# Editing a nanobody against the MuSK FZ domain

A glutamate projects from a helix in the FZ domain of rat muscle, skeletal receptor tyrosine protein kinase (MuSK), placing a charge beside a largely nonpolar stretch of surface. This domain is the target, and the binder is a 117-residue nanobody. The structures and binding effects described here may be plausible, but all are computed and none is measured.

Target sequence: ESKGYCAQYRGEVCDAVLVKDSLVFFNTSYPDPEEAQELLIHTAWNELKAVSPLCRPAAEALLCNHLFQECSPGVLPTPMPICREYCLAVKELFCAKEWLAMEGKTHRGLYRSGMHFLPVPECSKLPSMHQDPTACTRL

Starting binder: EVQLVESGGGLVQPGGSLTLSCAASGFTFSDTNMAWYRQAPGKKRELVAFITTSGSTGYMDSVKGRFTISRDNAKNSVYLQMNSLRAEDTAVYYCAAHSDWFTADSWGQGTLVTVSS

Numbering runs sequentially along each chain, without an antibody scheme. At the start, the binder's CDR2 loop hydrogen-bonds to that glutamate, target Glu47. CDR3 lays aromatic rings against the nearby surface, and the framework meets the target from Thr28 to Leu40. Each mutant is made from the running best and compared with it.

## S54A/W101L

Binder Ser54 in CDR2 hydrogen-bonds to target Glu47, while Trp101 in CDR3 rests against target Thr43, Ala44, Glu47, Met115 and Pro119. True or false: S54A/W101L strengthens binding?

Prediction: False; modelled binding gets weaker, and the starting design stays. No reliable pose emerges. Losing the hydroxyl or the large ring could be responsible, but this mutant cannot separate them.

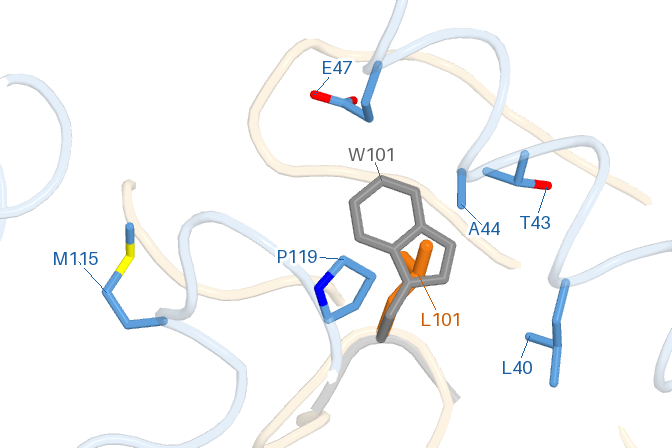
W101L is shown with the old side chain in gray, the new one in orange, and target residues including Ala44, Glu47 and Pro119 in blue. Only one of the repeated predictions is pictured each time, with dashes for its possible hydrogen bonds; the text follows the consensus of the predictions, so the two can differ.

## F50A

Binder Phe50 in CDR2 lies against target Leu40 and Thr43. How would F50A change the interaction?

Prediction: It likely wouldn't change its strength, and Phe50 stays. Alanine only grazes target Leu39, Leu40 and Thr43. The binder shifts, gaining hydrogen bonds from its Thr53 to the backbone of target His116 and from its Gly58 backbone to target Thr43, which may offset the lost packing.

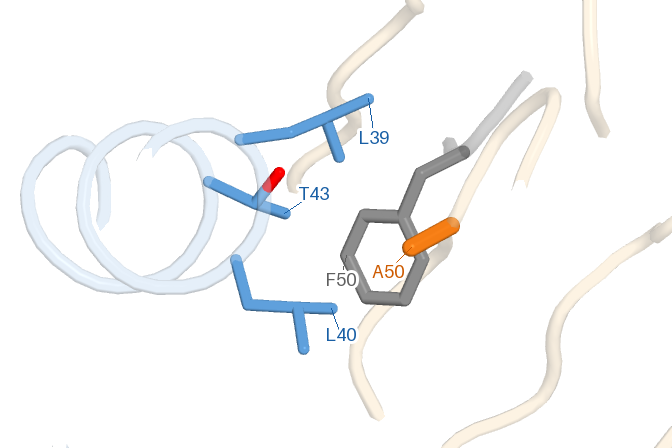
F50A is shown beside target Leu39, Leu40 and Thr43.

## W101V

Binder Trp101 spans from the target's Glu47 helix to its loop residues Met115 and Pro119. With W101V, would you call the binder stronger or weaker?

Prediction: Neither; computed binding is comparable, and the edit is set aside. Valine contacts target Ala44 and His116, forming a backbone-to-backbone hydrogen bond with the latter. The pose moves, and binder Asp31 gains a salt bridge to target Arg112, perhaps compensating for the missing ring.

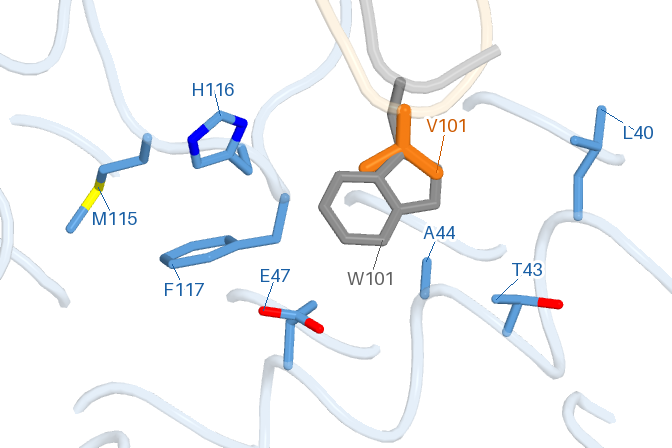
W101V is shown near target Ala44, Met115 and His116.

## Y59V/W101L

Binder Tyr59 in CDR2 only brushes target Leu39, and binder Trp101 still spans helix and loop. What is the expected effect of Y59V/W101L?

Prediction: It is expected to enhance binding, and this mutant becomes the running best. Val59 also brushes target Leu39, and Leu101 sits against target Ala44. These sparse contacts do not explain the gain, and neither edit can take the credit alone.

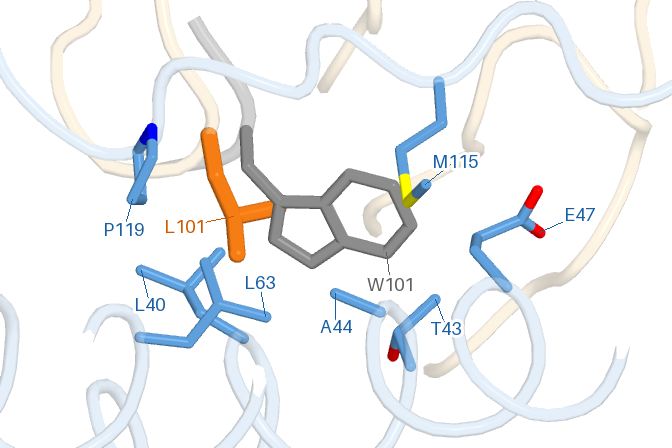
W101L is shown among target Leu40, Ala44, Leu63 and Pro119.

## T57R/D100Y

Binder Thr57 in CDR2 skims target Thr43, and Asp100 in CDR3 leans on target Pro119. True or false: T57R/D100Y strengthens binding?

Prediction: False; predicted binding is far weaker, and both edits are dropped. There is no dependable pose to inspect. Both side chains grow and the binder becomes more positive, so crowding or charge could be at fault.

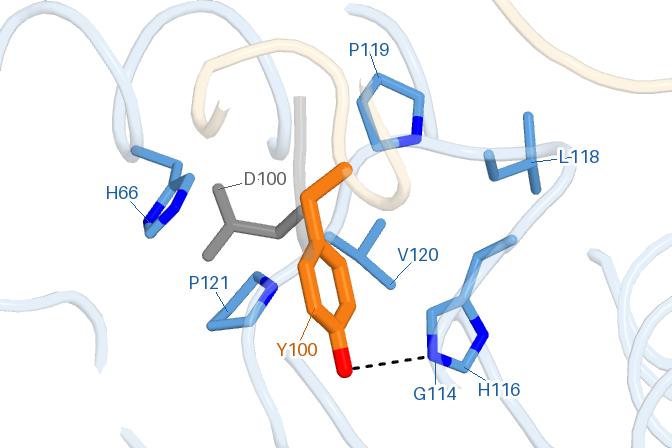
D100Y is shown with target His66, Pro119, Val120 and Pro121.

## T32F

Binder Thr32 in CDR1 has no lasting contact with the target. How would T32F change the interaction?

Prediction: It is expected to weaken it, so Thr32 stays. The new ring reaches target Tyr111, but binder Thr52 loses its hold on target Thr43 and Glu47, and binder Leu47 leaves target Leu39. Contact at the edge seems to come at the expense of the central helix.

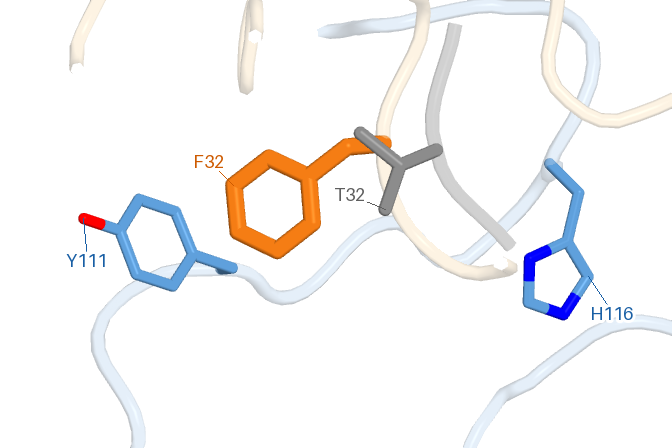
T32F is shown with target Tyr111 and His116.

## T52H

Binder Thr52 in CDR2 touches target Thr43 and hydrogen-bonds to target Glu47. Would T52H make a stronger or weaker binder?

Prediction: Far weaker, as modelled, and Thr52 stays. No trustworthy pose results. Histidine can form hydrogen bonds, but its ring may be unable to place a donor where threonine's short side chain does.

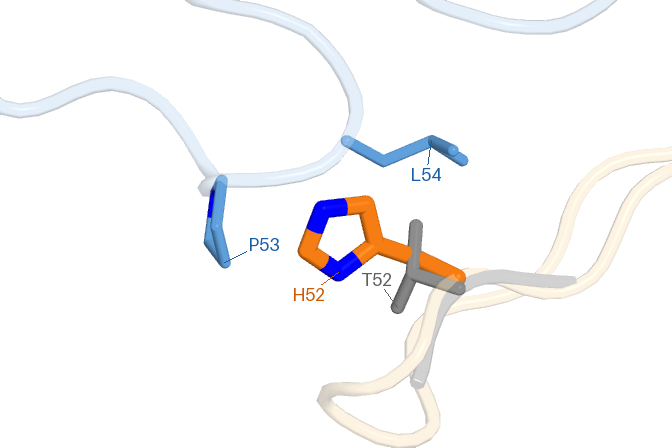
T52H is shown with the old binder laid onto the new pose, alongside target Pro53 and Leu54.

## V59F

Binder Val59 makes only glancing contact with target Leu39. What is the expected effect of V59F?

Prediction: It is expected to diminish binding greatly, and Val59 stays. The pose is uncertain, so contacts offer no explanation. S54A/W101L also pairs an aromatic residue at binder position 59 with Leu101, which hints that this combination is unfavorable.

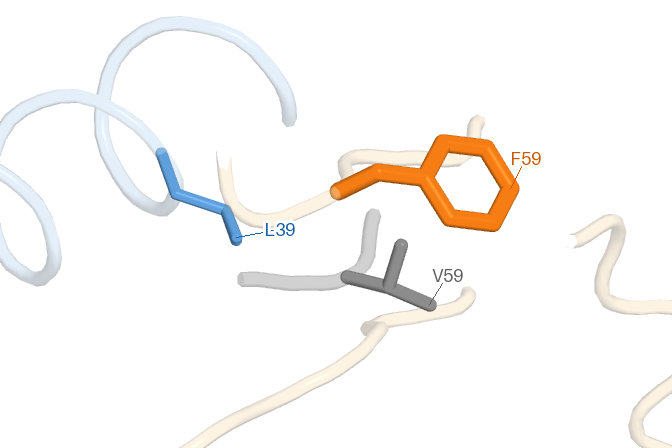
V59F is shown beside target Leu39.

## T53M

Binder Thr53 in CDR2 has no consistent partner on the target. True or false: T53M strengthens binding?

Prediction: False; computed binding is essentially unchanged, and Thr53 stays. Methionine reaches target Tyr111 and His116, and the binder shifts to meet target Phe117. Binder Thr52 loses its hydrogen bond to target Glu47, so gains on the loop may simply balance losses on the helix.

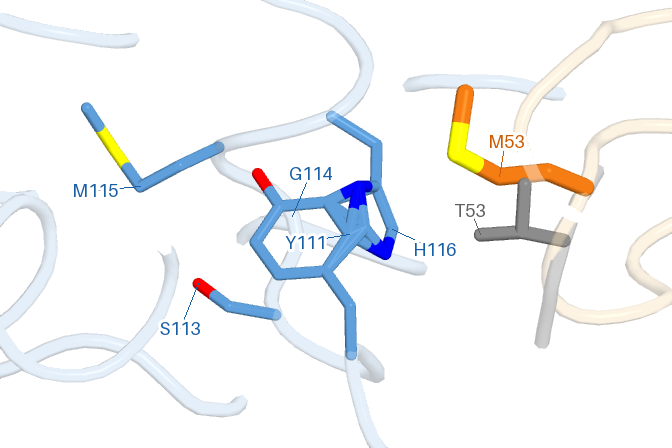
T53M is shown near target Tyr111, Met115 and His116.

## T52Y/F102M

Binder Thr52 engages target Thr43 and Glu47, while Phe102 in CDR3 nestles among target Leu40, Leu63, His66, Leu67 and Pro119. How would T52Y/F102M change the interaction?

Prediction: Its modelled strength hardly changes, and neither edit is kept. Tyr52 stretches from the helix to hydrogen-bond with the backbone of target His116 and Phe117. Met102 touches target Tyr30, Gln37 and Leu67, with a backbone hydrogen bond to Tyr30, while some framework contacts disappear. Binder position 52 can apparently hold a ring in this setting, so size alone is unlikely to explain T52H.

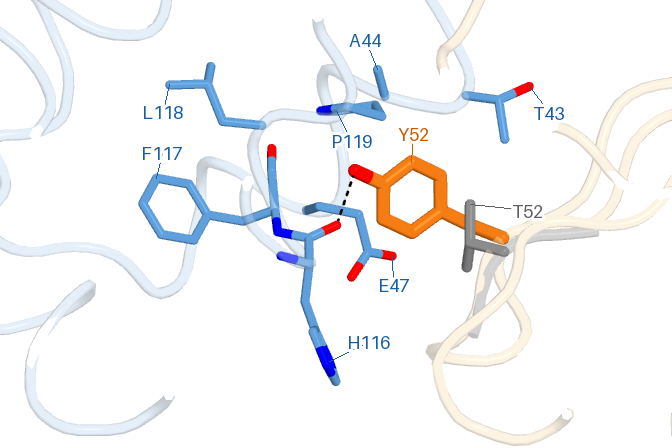
T52Y is shown with target Thr43, Glu47, His116 and Phe117.

## H98M

Binder His98 in CDR3 makes no stable target contact. Would you call the H98M mutant stronger or weaker?

Prediction: Neither; predicted binding is much as before, and His98 stays. Methionine just reaches target Leu110. Binder Val2 gains contact with target Leu110 and Tyr111, while binder Leu101 leaves target Ala44, suggesting another even trade.

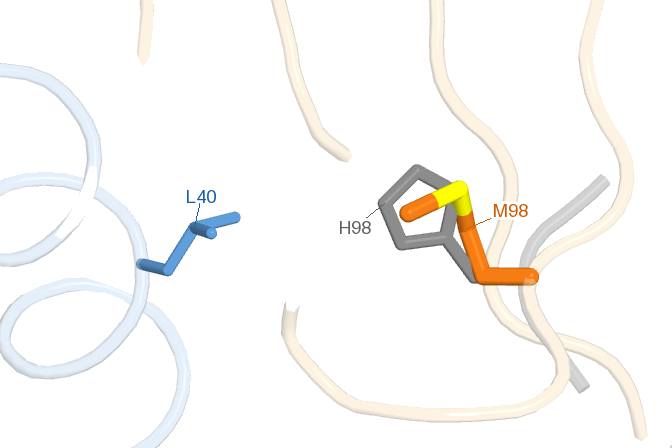
H98M is shown with target Leu40.

## F102W

Binder Phe102 sits against target Leu40, Leu63, His66, Leu67 and Pro119. What is the expected effect of F102W?

Prediction: It is expected to enhance binding, and the edit joins the running best. Tryptophan keeps target Leu40 and Leu67 and exchanges the others for Asn27 and Gln37. Binder Lys44 also gains contact with target Pro31. The benefit may come from how the binder settles rather than from ring size itself.

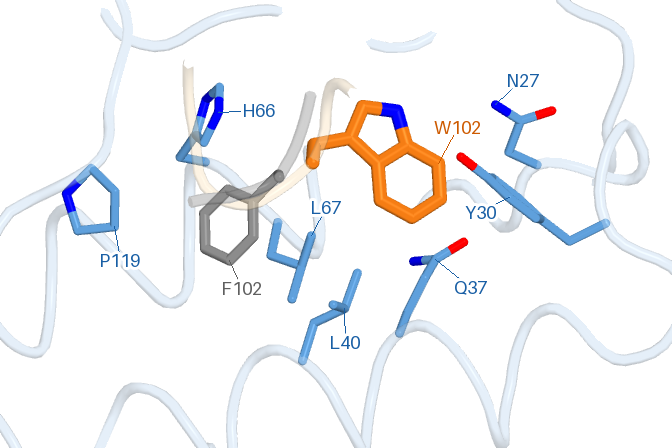
F102W is shown among target Asn27, Gln37, Leu40 and Leu67.

## N33F

Binder Asn33 in CDR1 lightly touches target Pro119. True or false: N33F strengthens binding?

Prediction: True, modelled binding improves, and the edit is carried forward. Phenylalanine presses against target Ala44 and Pro119, and binder Asp100 gains a hydrogen bond to target His66. A nonpolar ring probably covers the alanine and proline better than a short, polar amide can.

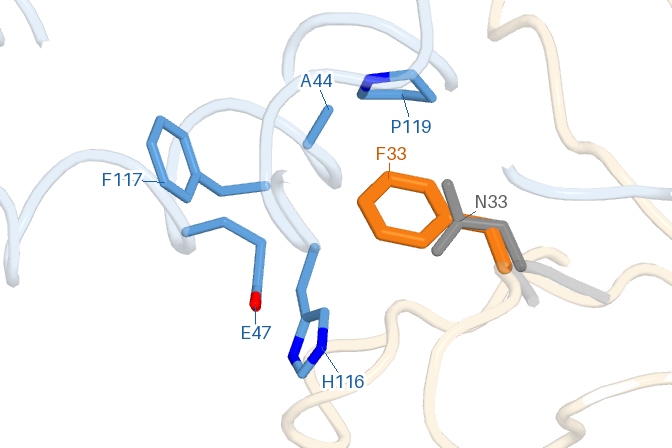
N33F is shown with target Ala44, Glu47 and Pro119.

## L101Y

In the running best, binder Leu101 now lies among target Leu40, Ile41, Ala44, Leu63, Leu67 and Pro119, with a backbone-to-backbone hydrogen bond to Pro119. How would L101Y change the interaction?

Prediction: It is expected to weaken it sharply, and Leu101 stays. No convincing pose remains. A rigid ring tipped with a hydroxyl plausibly fits poorly in the oily pocket that leucine has come to occupy.

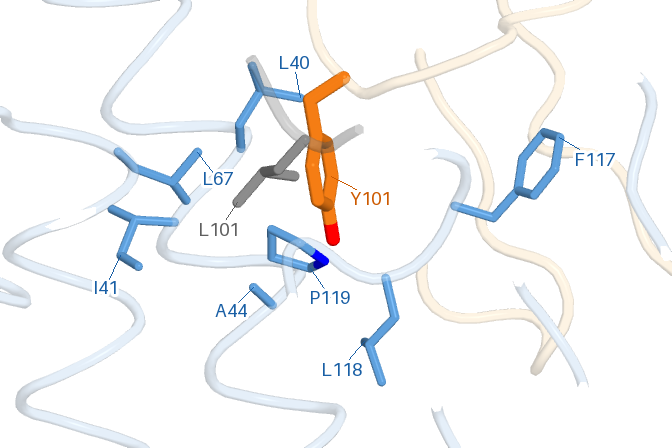
L101Y is shown among target Leu40, Ile41, Ala44, Leu67 and Pro119.

## W102S

Binder Trp102 now contacts target Phe25, Asn27, Leu67 and Gln69, and its backbone hydrogen-bonds to target Tyr30. Would W102S make a stronger or weaker binder?

Prediction: Stronger, as computed, and this mutant becomes the running best. Serine gives up the packing but keeps the backbone bond, and binder Asp100 settles against target His66. Since tryptophan outdoes phenylalanine and serine later outdoes tryptophan, size gives no simple rule. With binder Phe33 and Leu101 seated, a small side chain may let CDR3 fit more comfortably.

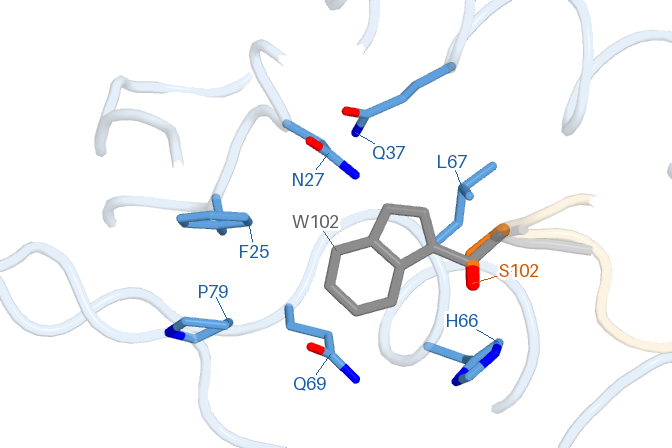
W102S is shown near target Phe25, Asn27, Leu67 and Gln69.

## F33N/L101W

Binder Phe33 covers target Ala44, Glu47 and Pro119, while binder Leu101 fills its pocket and bonds to the backbone of target Pro119. What is the expected effect of F33N/L101W, which restores both starting residues?

Prediction: It is expected to diminish binding greatly, and neither edit is kept. Asn33 touches target Met115. Trp101 hydrogen-bonds to the backbone of target His116 and Phe117, but lacks leucine's contacts with target Leu40, Ile41 and Leu67 and its bond to Pro119. Vacating that pocket and removing the neighboring ring may both contribute.

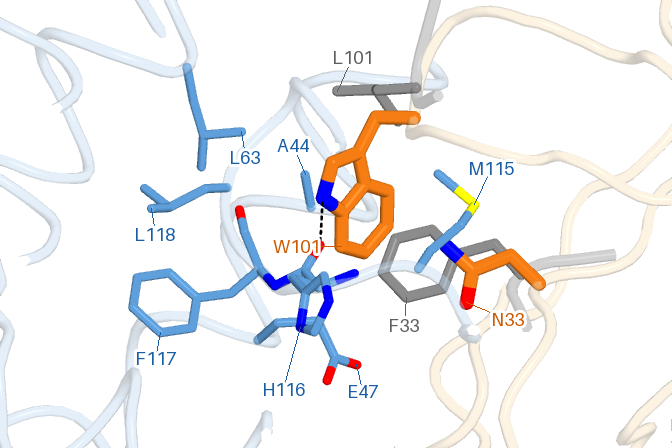
F33N/L101W is shown with target Ala44, Glu47, Met115 and Phe117.

## The resulting design: N33F/Y59V/W101L/F102S

The best design overall is the W102S mutant, which carries N33F/Y59V/W101L/F102S relative to the start. It is predicted to bind far better than the starting design, and its interface is modelled with confidence.

Final binder: EVQLVESGGGLVQPGGSLTLSCAASGFTFSDTFMAWYRQAPGKKRELVAFITTSGSTGVMDSVKGRFTISRDNAKNSVYLQMNSLRAEDTAVYYCAAHSDLSTADSWGQGTLVTVSS

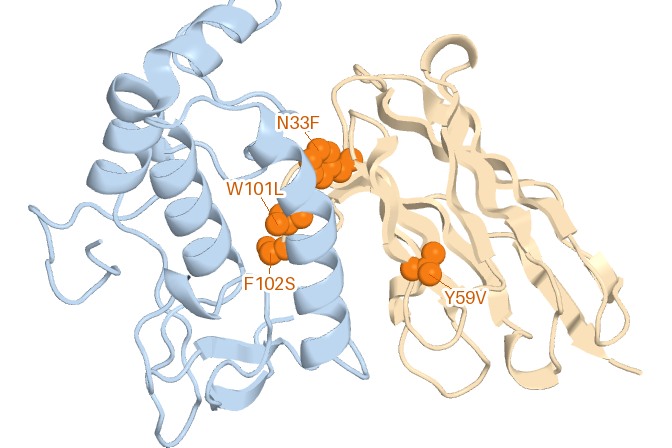
The whole final complex is shown with the target in pale blue, the binder in pale orange and the side chains that differ from the start as orange spheres.

## What this target wants

The predictions favor nonpolar side chains between the target's helices and its Pro119 loop. At binder position 101 that means leucine, reaching target Leu40, Ile41, Ala44 and Leu67. At position 33 it means phenylalanine, covering target Ala44 and Pro119. With these in place, a small serine is favored at binder position 102, whose backbone bonds to target Tyr30.

Short polar side chains border this core in the model: binder Thr52 and Ser54 hydrogen-bond to target Glu47, and binder Asp100 to target His66. Binder Tyr37, Leu47, Phe50 and Met60 extend the packing across target Tyr30, Ala36, Leu39 and Leu40, although Phe50 appears replaceable in the starting design.

The predictions disfavor tyrosine at binder position 101, histidine at 52, and phenylalanine at 32 or 59, where threonine and valine respectively fare better. They also disfavor the pairs T57R/D100Y and F33N/L101W. Reaching toward target Leu110 and Tyr111 brings no predicted gain when it costs contact with the central helix.